User: The target is bacterial NADH-quinone oxidoreductase subunit C.

Target sequence: MDRTLARLLESALGPQLVGPVTGRHDTTEIRVQPTAIAAVLTTLHDDPRFRFELLADLCGVDTGTDLQVVYHLWSDRTPDWLRVICEPLPREDPRIPSVTFLWKGAEWAEREAYDMFGIVFEGNRDLRRIYMPPDYESFPLRKDFPLPDEASRTPGMGVRDVEQMHQPIGAVAGAPARRDHSGPS

Starting binder: MSEKEKKRKLRILKRFIKFLIKRKIRRLKAILKKSGGKISPEDVKSFFRRFVRRMRYKLKIAIKILS

The two are predicted to dock like this:
């Protein structure tokens, strides 16, 4: 955990944080309630001490009790990733502000979290399914989905090796001339 | 930022990209299994190619930030 970043987060955002700043080697972590998330992320994006210009990841999570939205932010101001955990979101009608006003690239990730978990991102201009068909009635990555995924429950069960679908890092960076595939939308 | 620091941040970025790829593959496999035949293996390949394109764009931004 970057101690300089942690002290800066506590100083600038402390009243808006839930619990202490935590983390491990290359990741600093904060927890934020949904009511504060837009203000916190705005500060992380705009304040010159932070300048988290890259949203590298936005994903939904189901803890079994509640839903979360998790953000991974990157800045030239710190050696660490900043992980922001927005929780708790209720299982019934989960809503959170869109962050497309800060990071335009969030639009697709918000649609993915909607498709998989049913989280409504208020302000996303085109919030519709991207993987499942439009008539699909459930959210397949929720833990109460009727067809359980045994591989996700048992870390040592089956092969964790993903080479059949896995590409070398260089190959990921080198695929030119690909159209944006939006699917049936 | 020093060259040593840029190299360290690039290594950290590469580890994070590997994590994102592994998670995406696991989630795409779950989607295929849970779709009840509404999603084909060909659809999964298309979804993965889209993910790769978006990852490339993020990597370009990350490299620009380091420069």

All structures and binding effects here are computed, not measured.

The first candidate makes the binder changes R8→M, S35→D and R50→L. R8 grazes the target's P79, S35 grazes its M132 and Y136, and R50 rests on its W108. What happens?

Model: The combination is predicted to weaken binding sharply. L50 still meets W108, but the binder shifts and its K9 leaves the target's W74. No single change can be blamed.

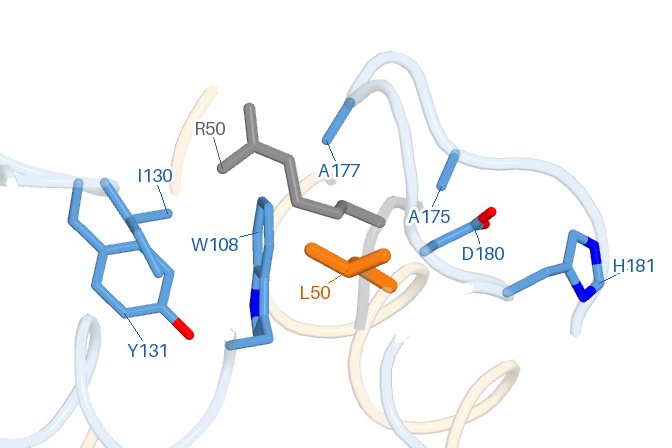
R50→L near target W108, with old side chains gray, new ones orange and target residues blue. These views use one predicted model apiece and draw its polar contacts as dashes; some don't hold up in repeat predictions, and the text doesn't count them.

User: What about R15→M, K29→H and K58→L? R15 forms a salt bridge with target D26, K29 skims V162, and K58 hydrogen-bonds to A56's backbone.

Model: Predicted binding weakens greatly, with no reliable placement of the binder. Methionine and leucine cannot make those polar bonds, which may explain it.

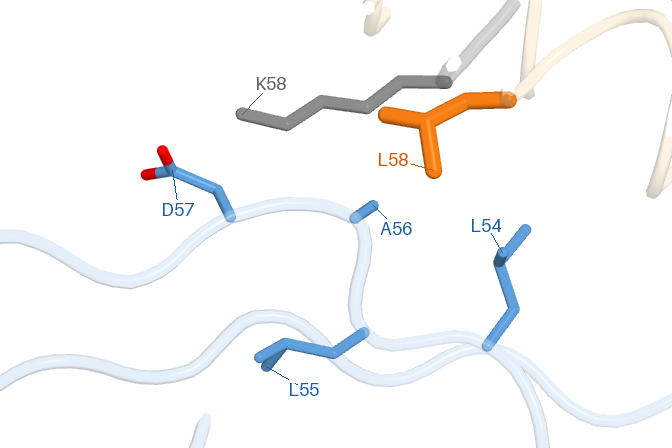
K58→L beside target L54 through D57.

User: Next come K9→L, K18→Y and L20→A. K9 lies against target W74 and P79 and hydrogen-bonds to the S75 and T78 backbone. K18 has no consistent partner, and L20 touches D57.

Model: These are predicted to weaken binding severely, leaving the pose uncertain. Leucine lacks the amine that backbone carbonyls favor, and alanine covers less surface, so either could contribute.

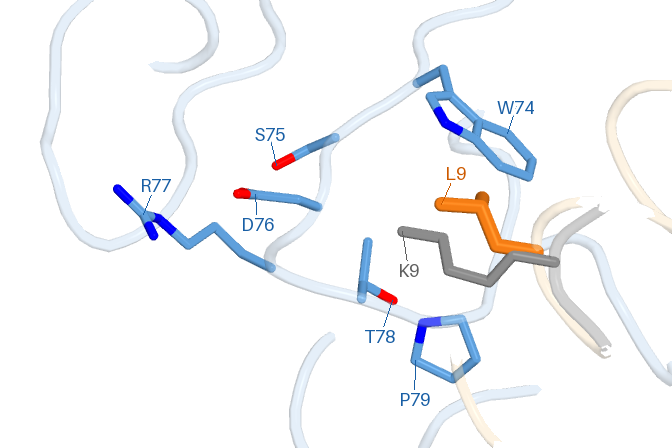
K9→L near target W74 through P79, overlaid on the parent's pose.

User: And K29→R, A30→R and F47→I? K29 and A30 brush target V162 and L141 respectively, while F47 sits against Y131.

Model: Binding is predicted to weaken substantially. R29 has no regular partner, R30 reaches L141, and I47 keeps Y131. The contacts offer no clear explanation.

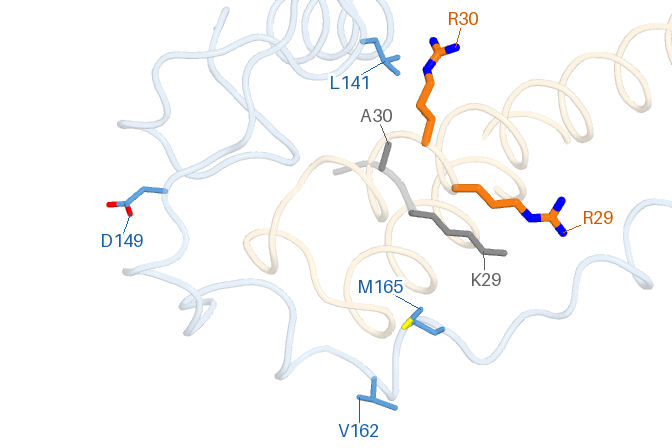
K29→R and A30→R near target L141 and V162.

User: How do R8→K, R50→P and R56→Q fare? The arginines respectively graze target P79, rest on W108 and touch A173.

Model: The prediction is much weaker binding. K8 and Q56 lack stable contacts. P50 stays on W108, but proline probably distorts the second helix, and nearby binder R54 loses that tryptophan.

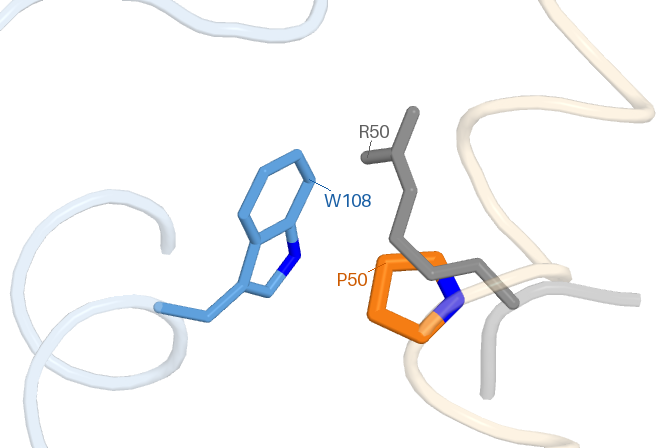
R50→P beside target W108, with the old binder overlaid on the new pose.

User: Consider K34→D, S35→M and R50→N. K34 hydrogen-bonds to target Y136 and P140 and lies along F145 and L147. S35 skims M132 and Y136, and R50 meets W108.

Model: This candidate is predicted to weaken binding drastically and has no dependable pose. Short, negative aspartate seems a poor substitute for a long chain donating a hydrogen bond to P140's backbone.

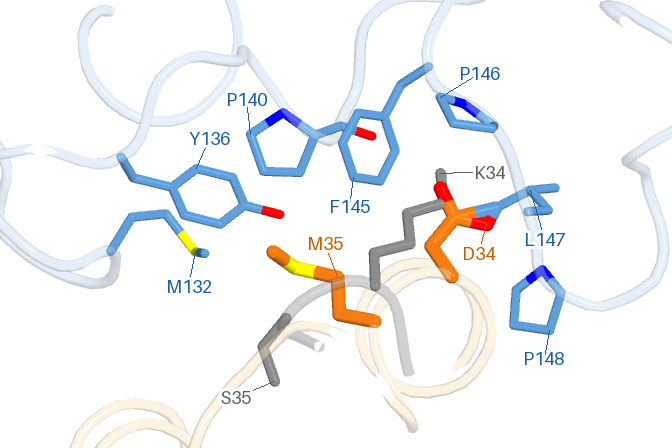
K34→D and S35→M near target Y136, P140, F145 and L147.

User: What of R15→K, F16→H and R56→Q? R15 pairs with target D26, F16 covers A56, D57, H72 and W81, and R56 touches A173.

Model: Together they are predicted to weaken binding considerably. K15 keeps its salt bridge and Q56 grazes I169, but H16 retains only H72 and W81. Binder R23 also loses its salt bridge to D57. Poorer coverage of this patch may matter.

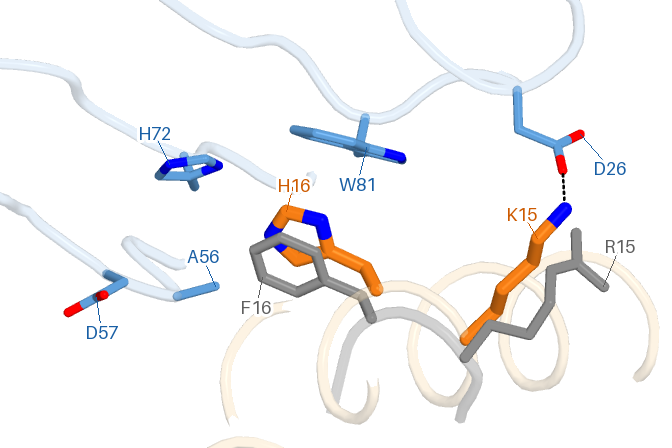
F16→H and R15→K near target D26, H72 and W81.

User: Now K33→G, R49→W and R53→S. K33 skims target L147, P148 and E150, while both arginines lie near its similarly charged R178.

Model: Predicted binding is essentially unchanged, so the parent sequence stays. None of the new residues holds a contact, suggesting these positions contribute little here.

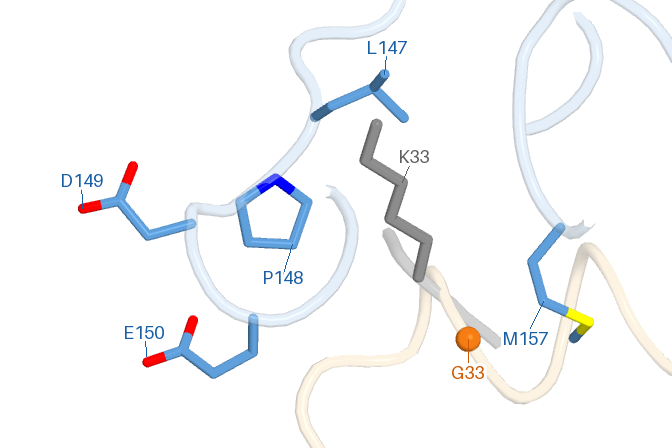
K33→G near target L147, P148 and E150.

User: What about F16→V, F47→I and R50→Y? F16 spans target A56, D57, H72 and W81, F47 meets Y131, and R50 meets W108.

Model: A large weakening of binding is predicted. I47 and Y50 keep their partners, but V16 reaches only W81. Valine is probably too small for the patch, and it suits helices poorly.

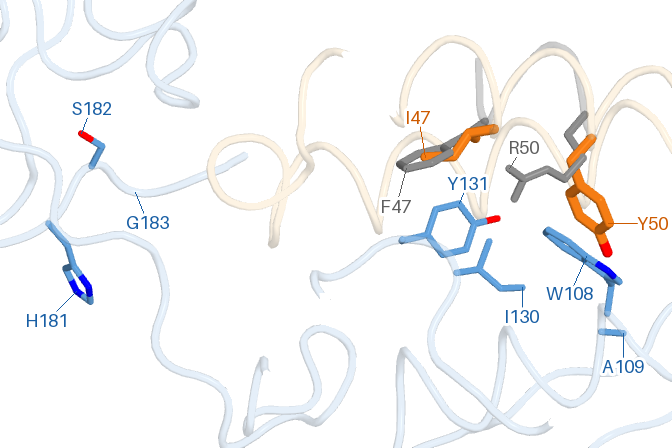
R50→Y and F47→I near target W108 and Y131.

User: Take F16→H, L20→F and I61→K. F16 covers that same patch, L20 touches target D57, and I61 rests on L54.

Model: This set is predicted to strengthen binding and becomes the parent sequence. F20 takes over A56, D57, H72 and W81, while H16 touches W81 and hydrogen-bonds to D26. K61 only brushes E53 and L54. F16→H may work this time because another aromatic ring, one helical turn along, covers the patch.

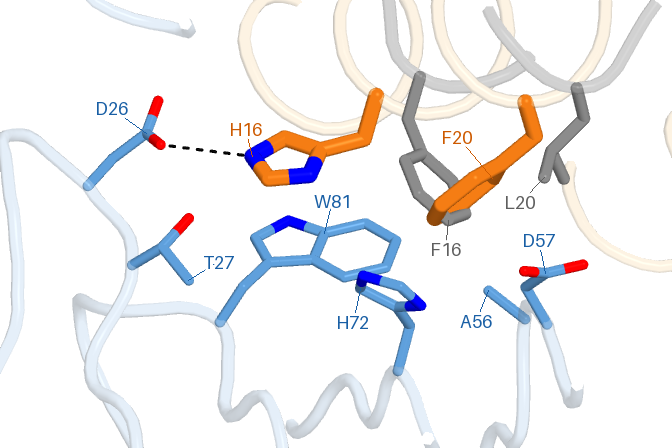
F16→H and L20→F near target D26, A56, D57, H72 and W81.

User: From that parent, what do R15→K, L28→F and R50→G do? R15 pairs with target D26, L28 lies on Y131, and R50 on W108.

Model: They are predicted to weaken binding markedly. K15 and F28 keep their partners, but G50 leaves W108 and merely grazes D180. Glycine may also loosen the helix.

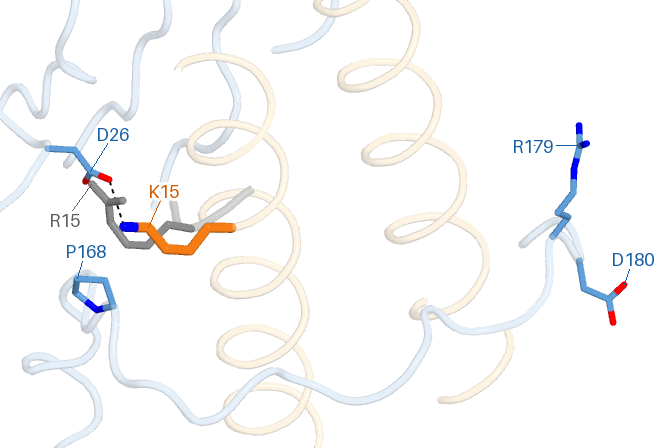
R15→K beside target D26.

User: And K24→R, I25→Y and I31→Y? K24 forms a salt bridge with target E112, I25 touches V162, and I31 nestles against M116, Y131 and L141.

Model: Binding is predicted to weaken, despite added bonds from R24 to D57 and from Y31 to E112. Y25 loses V162, and binder K29, K34 and K38 also shed contacts. The bulkier residues may displace the first helix.

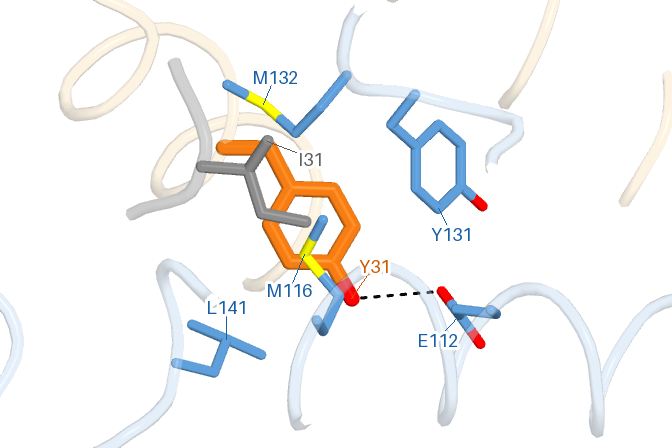
I31→Y among target E112, M116, Y131 and L141.

User: How about H16→M, R50→W and K61→W? H16 hydrogen-bonds to target D26 and touches W81, R50 meets W108, and K61 skims E53 and L54.

Model: Here predicted binding weakens steeply. M16, W50 and W61 lie on W81, W108 and L54 respectively. The D26 hydrogen bond disappears, and binder I25 and K29 slip off V162 and V159, so the shifted fit may be responsible.

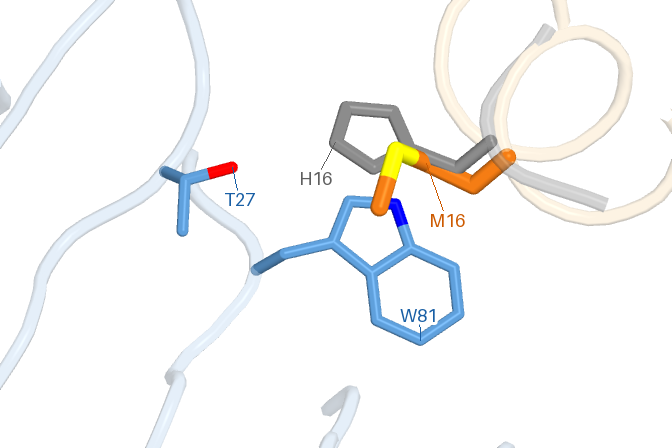
H16→M near target T27 and W81, with the old binder overlaid on the new pose.

User: Next are L13→F, K29→L and K34→R. L13 touches target W81 and K29 touches V159. K34 hydrogen-bonds to P140's backbone and lies along F145 and L147.

Model: These are predicted to strengthen binding, and all carry into the parent sequence. F13 spans L54, W74 and W81, and L29 covers M157, G158, V159 and V162. R34 keeps lysine's contacts and adds a backbone hydrogen bond to Y136. Broader nonpolar packing probably helps, even though H16 loses its bond to D26.

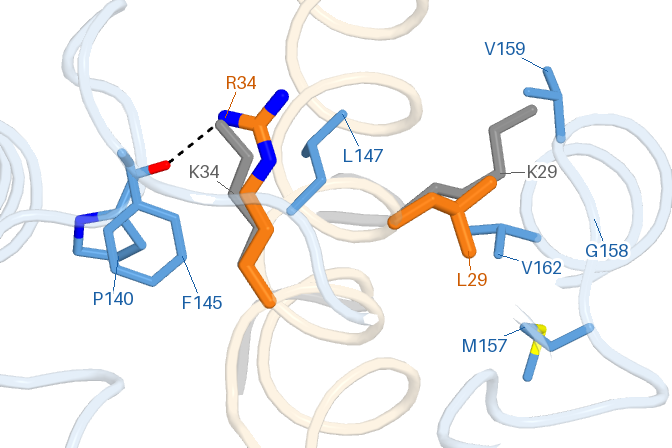
K34→R and K29→L near target P140, F145, M157 and V159.

User: What follows from R8→L, L28→F and I65→T? R8 grazes target P79, L28 meets Y131, and I65 contacts E53, L54, W74 and D76.

Model: Much weaker binding is predicted. L8 has no steady partner, F28 keeps Y131, and T65 only brushes D76. Smaller, polar threonine probably leaves L54 and W74 less well covered.

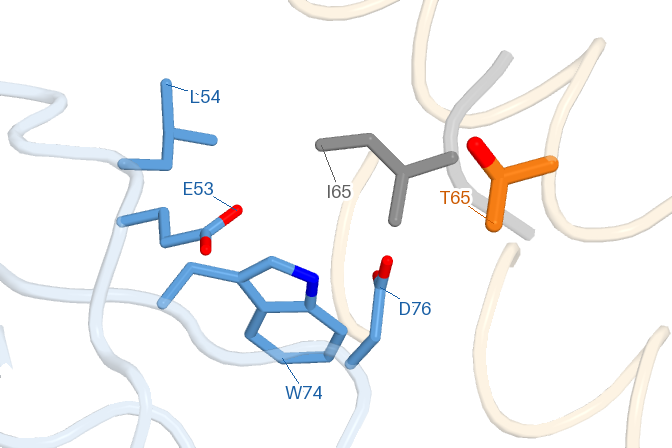
I65→T near target E53, L54, W74 and D76.

User: And K24→Q, I39→L and R54→I? K24 pairs with target E112, I39 skims Y131 and M132, and R54 rests on W108.

Model: The trio is predicted to weaken binding greatly, and no trustworthy pose emerges. Neutral glutamine cannot form the salt bridge, and isoleucine lacks arginine's reach and charge; either loss could matter.

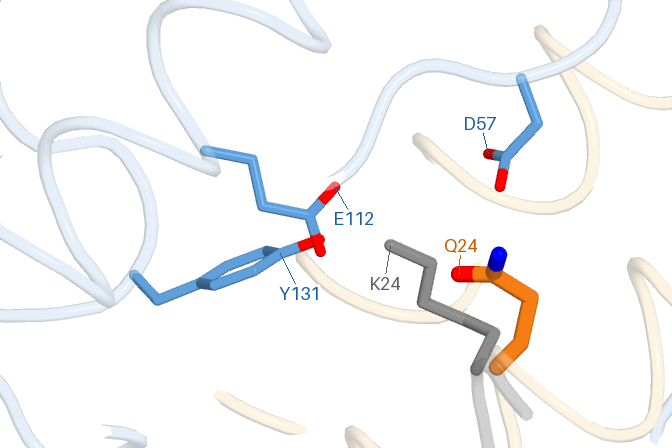
K24→Q near target D57, E112 and Y131, overlaid on the parent's pose.

User: Which design is best overall, and what does this target want?

Model: The best carries L13→F, F16→H, L20→F, K29→L, K34→R and I61→K. It has a confidently modelled interface and is predicted to bind far more strongly than the starting binder.

Final binder: MSEKEKKRKLRIFKRHIKFFIKRKIRRLLAILKRSGGKISPEDVKSFFRRFVRRMRYKLKKAIKILS

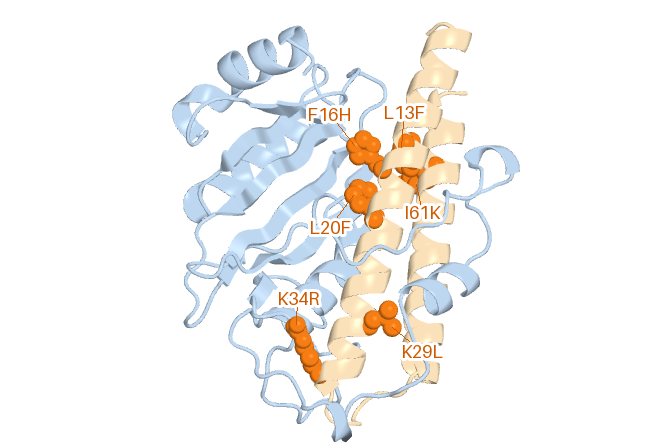
The final complex, with the target pale blue, the binder pale orange and changed side chains as orange spheres.

Because the changes come in groups, individual preferences are inferences. The predictions favor aromatic rings at binder positions 13 and 20 over the target's W74, H72 and W81, with histidine acceptable at 16 alongside F20. They also favor aliphatic side chains at 25 and 29 against V159 and V162, at 31 against M116 and L141, and at 65 against L54 and W74.

Long, positive side chains appear to suit binder positions 15 and 24, opposite target D26 and E112, and 9, 34 and 58, which bond to the target's backbone. Every candidate replacing R50, beside W108, is predicted to bind much more weakly, although its own share is unknown.

The predictions argue against removing those charges, putting proline or glycine at 50, shrinking 65, or leaving the H72 and W81 patch without a phenylalanine. Positions 33, 49 and 53 appear the most forgiving.